# Side-chain swaps in a nanobody against a Pseudomonas peptidase

The target was a Pseudomonas peptidase, possibly one domain of it: MRRIQPNQELSRKLEIIGSKLELAANDALGQAKEYQGAELIEVLKLITKLYEDVARLKVISEELKQRDCED

The starting nanobody, numbered sequentially rather than by an antibody scheme, was: QVQLVESGGGLVQAGGSLRLSCAASGSLSTFPTIGWYRQAPGKQRELVAVILDGDKKAYADSVEGRSTISSDNAKNTVYLQLSSLKPEDTAVYYCNAQRLRPAGSPDDSQYWGQGTQVTVSS

All structures and effects on binding described here were predicted by computer, not measured.

## CDR2 and the flank of CDR3

In the Y59W variant, predicted recognition of the target was intact. Tyr59, in the binder's CDR2, only grazed target Ile41, and the larger tryptophan did no more. The starting design remained the parent, the design on which each swap was made and against which it was judged.

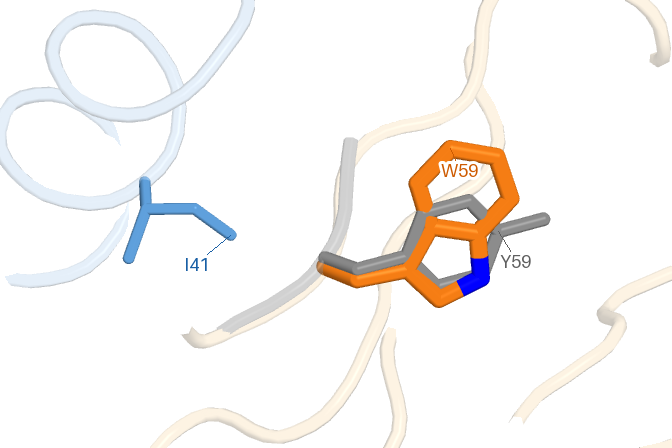
Y59W beside Ile41, with the old side chain in gray, the new one in orange and target residues in blue. Only one of the repeated predictions is pictured each time, with dashes for its possible hydrogen bonds; the text counts only contacts that most of the models share.

The next step, Q110A in CDR3, gave a looser predicted binder and was dropped. Gln110 had rested against target Thr48 and Tyr51, whereas alanine only brushed Tyr51. A methyl group was probably too short to cover this stretch of helix.

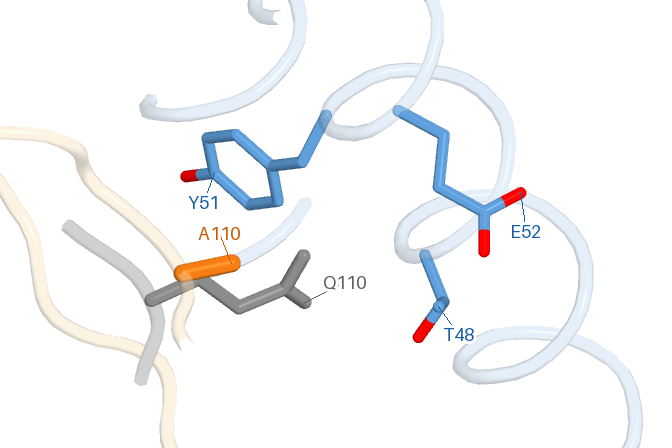
Q110A with target Thr48, Tyr51 and Glu52.

The binder bearing L52D and A58N in CDR2 and L100I in CDR3 was predicted to underperform the parent badly and was discarded. No reliable complex emerged. In the parent, Leu52 and Ala58 had both met target Leu40, and Leu100 had met target Asn26 and Leu29. Polar groups beside Leu40 may have been costly to bury, but no swap could be singled out.

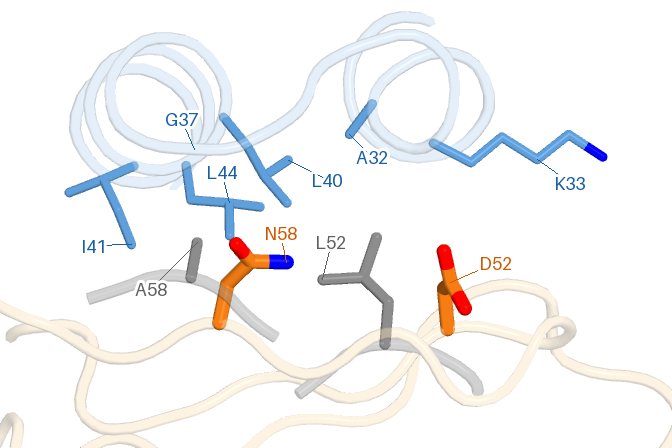
L52D and A58N near target Ala32, Lys33, Gly37, Leu40 and Ile41.

For predicted binding, Y59D was neither a gain nor a loss, and the parent stayed. Aspartate skimmed target Ile41 as tyrosine had, although the binder's Ala58 lost touch with target Leu40.

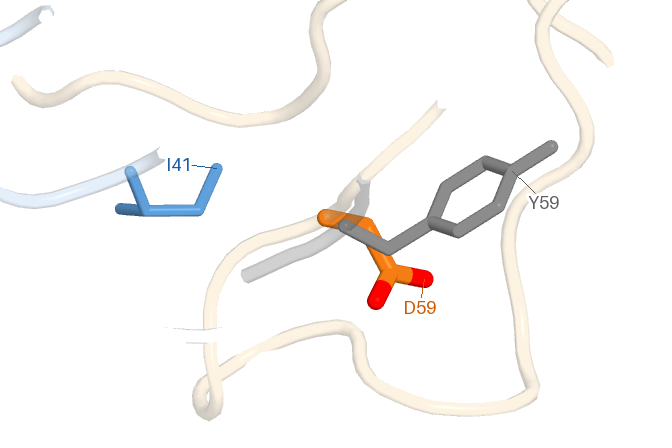
Y59D beside target Ile41.

The Y59S variant was expected to bind about the same, so Tyr59 stayed again. Serine also made only a glancing contact with target Ile41. With aromatic, acidic and small residues all tolerated, this side chain apparently contributed little.

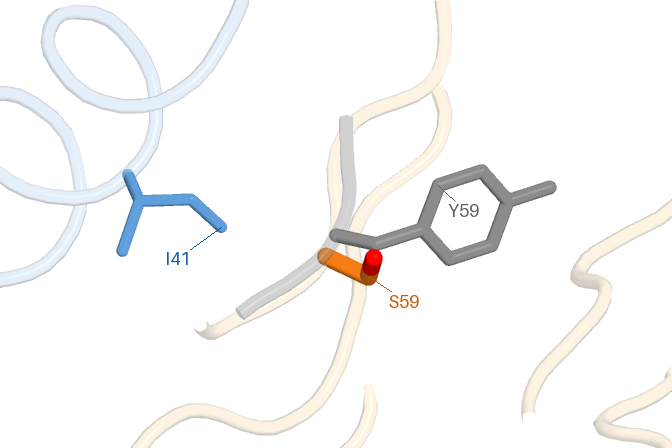
Y59S beside target Ile41.

## CDR3 around target Leu29 and Tyr51

In the variant with Q98L and L100I, both in CDR3, predicted recognition was better, and it became the parent. Gln98 had touched target Leu29 and hydrogen-bonded to target Thr48. Leucine gave up that bond but spanned Leu29 and Tyr51, plausibly suiting their nonpolar surfaces. Ile100 kept the contacts with target Asn26 and Leu29. The binder's Arg101 traded a salt bridge to target Glu22 for a backbone hydrogen bond with Asn26. The gain belonged to the two swaps jointly.

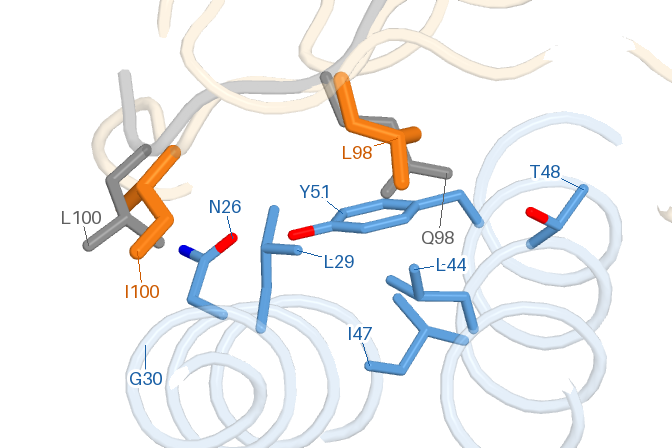
Q98L and L100I with target Asn26, Leu29, Thr48 and Tyr51.

Combining L98F, I100G and S109G in CDR3 gave a far looser predicted binder, which was set aside. Phe98 reached further, to target Ile47 and Thr48, but the glycines largely gave up the packing of Ile100 on target Asn26 and Leu29 and of Ser109 on target Tyr51. Crowding, lost packing or a floppier loop could each have contributed.

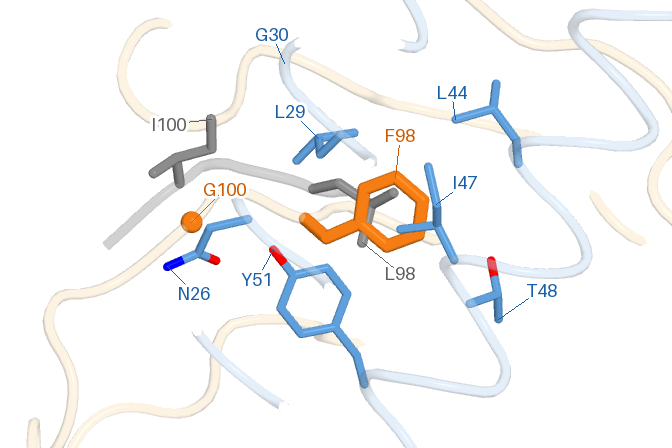
L98F and I100G with target Asn26, Leu29, Ile47, Thr48 and Tyr51.

The binder bearing L98W alone fell far below the parent in the prediction, so Leu98 was kept. Tryptophan held target Leu29 and added Leu44, Ile47 and Thr48, but left Tyr51. Meanwhile the binder's framework lost both the packing of Tyr37 on Thr48 and the salt bridge from Arg45 to target Glu52. The bulky ring probably displaced its neighbors, so touching more residues did not mean fitting better.

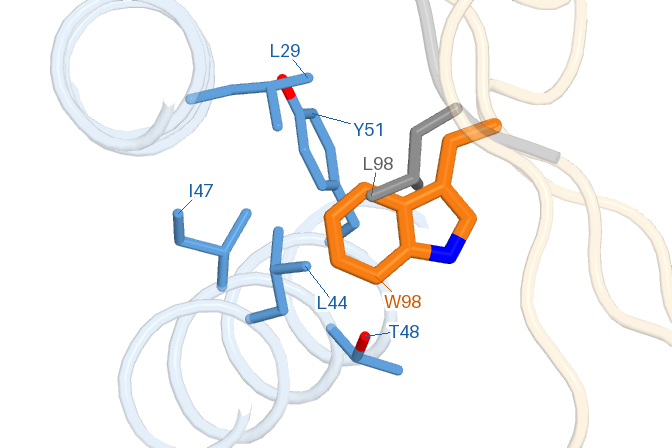
L98W with target Leu29, Leu44, Ile47, Thr48 and Tyr51.

## CDR1, CDR2 and the target's loop

K56Q in CDR2 with A103R in CDR3 was neutral for predicted binding and was not adopted. Lys56 had hydrogen-bonded to the backbone of target Lys33 and Tyr35, and glutamine kept only the bond to Tyr35. Arg103 lost alanine's contacts with target Glu22 and Leu23, while the binder's Arg101 regained its salt bridge to Glu22, perhaps in compensation.

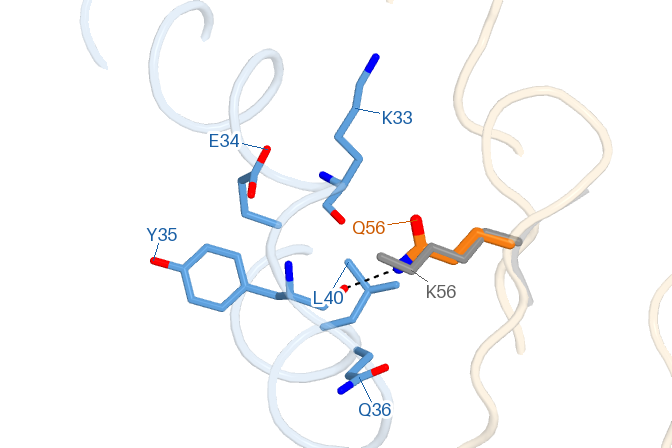
K56Q with target Lys33, Tyr35, Gln36 and Leu40.

The A58L variant, altered in CDR2, was predicted to bind better and became the parent. Alanine had touched target Gly37, Leu40 and Ile41. Leucine retained the latter two, and its longer side chain probably covered their hydrophobic surface more fully. Elsewhere, the binder's Leu52 settled against target Ala32, and Arg101 paired with target Glu22.

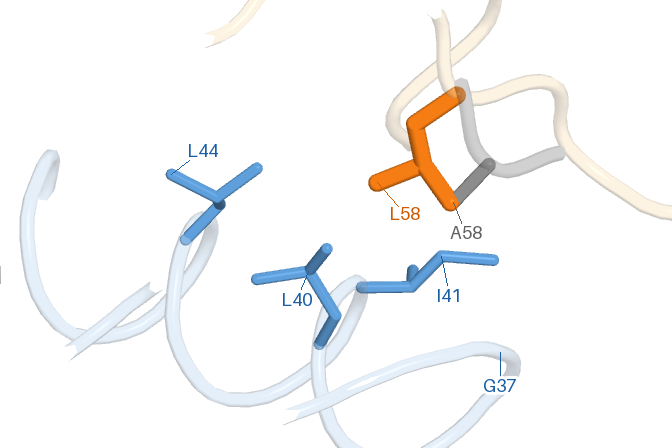
A58L with target Gly37, Leu40, Ile41 and Leu44.

With P32I and T33A in CDR1 and K56Q in CDR2, predicted recognition was better, and all three were carried forward. Pro32 had made no lasting contact, whereas isoleucine lay against target Leu29, which Ala33 now only grazed in place of threonine's firmer contact. Gln56 lacked lysine's hydrogen bond to the backbone of target Tyr35. The new hydrophobic pairing was a plausible source of the gain, but it was not tested alone.

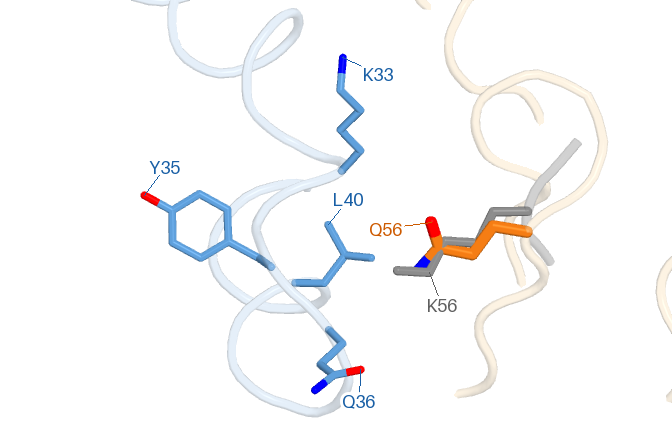
K56Q with target Lys33, Tyr35, Gln36 and Leu40.

## Across the target's helical face

The next step joined N96T, L98Y and S109G in CDR3, giving a far looser predicted binder that was not kept. Thr96 lost asparagine's faint contact with target Thr48. Tyr98 hydrogen-bonded to Thr48 but left target Tyr51, and Gly109 lacked serine's hydrogen bond to target Glu22. The binder shifted, and its Leu47 and Val50 came off target Leu44. This was consistent with a ring crowding position 98, though the other swaps may have shared the cost.

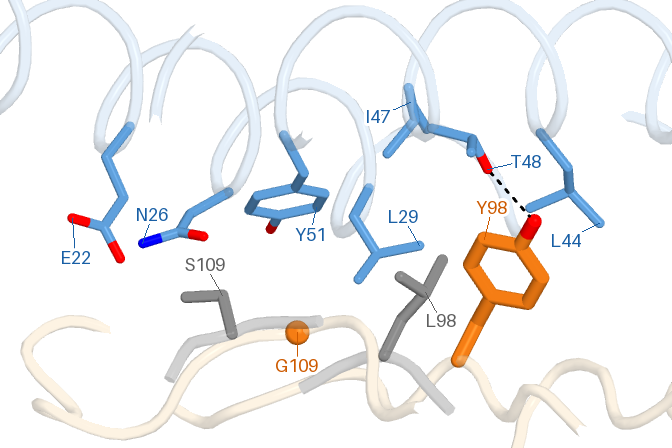
L98Y and S109G with target Glu22, Leu29, Leu44, Thr48 and Tyr51.

The binder bearing L98F, R99L and S109R in CDR3 was predicted to perform far worse, and the parent stood. No dependable placement was found, so there were no new contacts to interpret. Arg99 had been marginal, but Leu98 and Ser109 had both met target Tyr51, where two larger replacements may not have fitted.

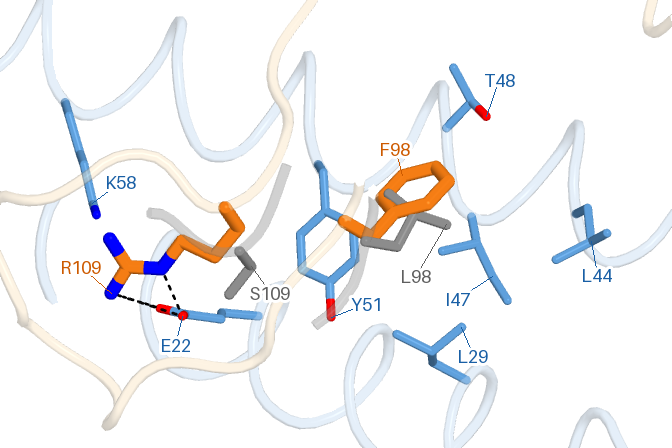
L98F and S109R near target Glu22, Leu29 and Tyr51.

D53E in CDR2 with I100V and R101F in CDR3 was a setback for predicted binding and was dropped. Glu53 lost aspartate's light contact with target Lys33, while Val100 still met target Asn26 and added Leu29. Phe101 made a backbone hydrogen bond with Asn26 but could not replace arginine's salt bridge to target Glu22. That loss may have mattered, although an earlier predicted gain had come without the bridge.

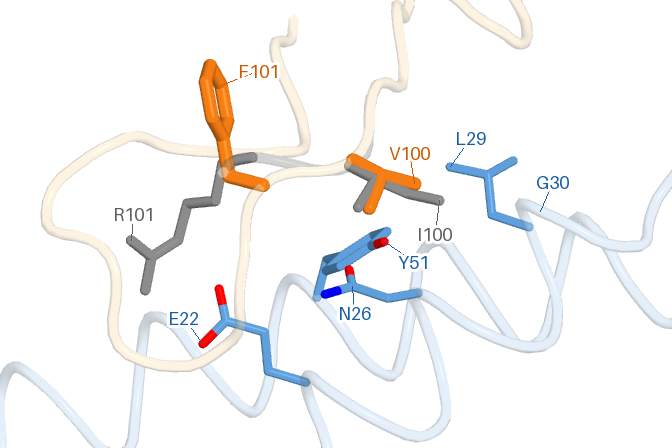
I100V and R101F with target Glu22, Asn26 and Leu29.

The variant with A33Q in CDR1, L58M in CDR2 and Q110L in CDR3 was expected to bind far worse and was discarded. Gln33 remained peripheral, and Met58 lost leucine's contact with target Ile41. Leu110 reached target Tyr51 and Glu52 but lost glutamine's packing on Thr48 and its hydrogen bond to that residue's backbone. The binder's Leu47 and Val50 again left target Leu44, so the damage seemed spread over several sites.

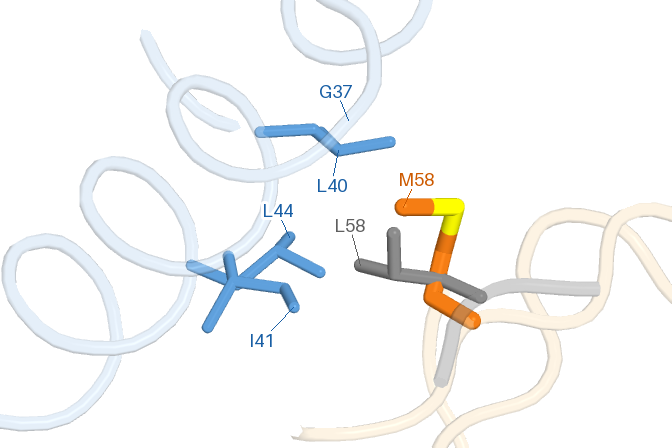
L58M with target Gly37, Leu40, Ile41 and Leu44.

With I32R in CDR1 and L52I and L58Q in CDR2, predicted recognition was unchanged, and the parent was retained. Arg32 kept the contact with target Leu29 and hydrogen-bonded to the backbone there and at Gly30. Ile52 held target Leu40 but exchanged Ala32 for Lys33, which also gained salt bridges from the binder's Asp53 and Asp55. Gln58 preserved leucine's contacts and bonded to the backbone of target Gly37. These polar gains may have offset the loss of hydrophobic side chains.

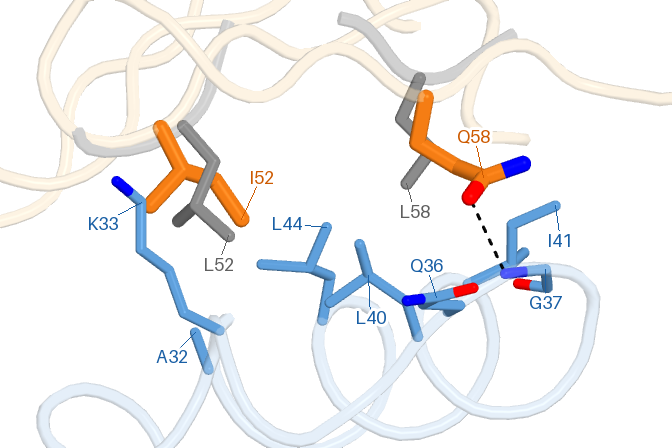
L52I and L58Q with target Ala32, Lys33, Gly37, Leu40 and Ile41.

## What the target wants from a binder

The best design carried P32I, T33A, K56Q, A58L, Q98L and L100I, and was predicted to bind far better than the start, with a confidently modelled interface: QVQLVESGGGLVQAGGSLRLSCAASGSLSTFIAIGWYRQAPGKQRELVAVILDGDQKLYADSVEGRSTISSDNAKNTVYLQLSSLKPEDTAVYYCNALRIRPAGSPDDSQYWGQGTQVTVSS

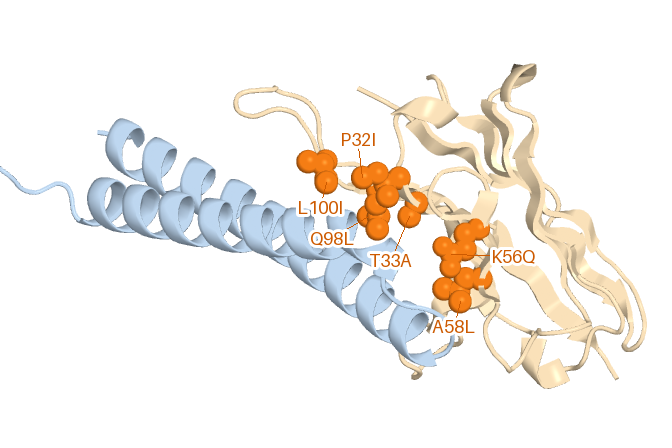
The final complex, with the target in pale blue, the binder in pale orange and side chains that differ from the start as orange spheres.

The predictions favored medium-sized aliphatic side chains on the target's hydrophobic surface. Leu98 spanned target Leu29 and Tyr51, flanked by Ile32 on Leu29 and Ile100 on Asn26. Leu52 and Leu58 covered target Leu40, and Leu58 also reached Ile41. Arginine at 32 and glutamine at 58 were tolerated in one combination, where both packed and found backbone partners. The binder's Leu47 and Val50, never swapped, covered target Leu44.

Polar residues completed the modelled interface. Gln110 packed and hydrogen-bonded at target Thr48, alongside the binder's Tyr37 and Trp112. Arg101 and Ser109 engaged target Glu22, and Arg45 paired with target Glu52. Binder position 59 accepted every residue tried.

The predictions argued most directly against tryptophan at 98 and alanine at 110. Other rings at 98, glycine at 100 or 109, and aspartate at 52 with asparagine at 58 also looked unfavorable, though each was seen only alongside other swaps.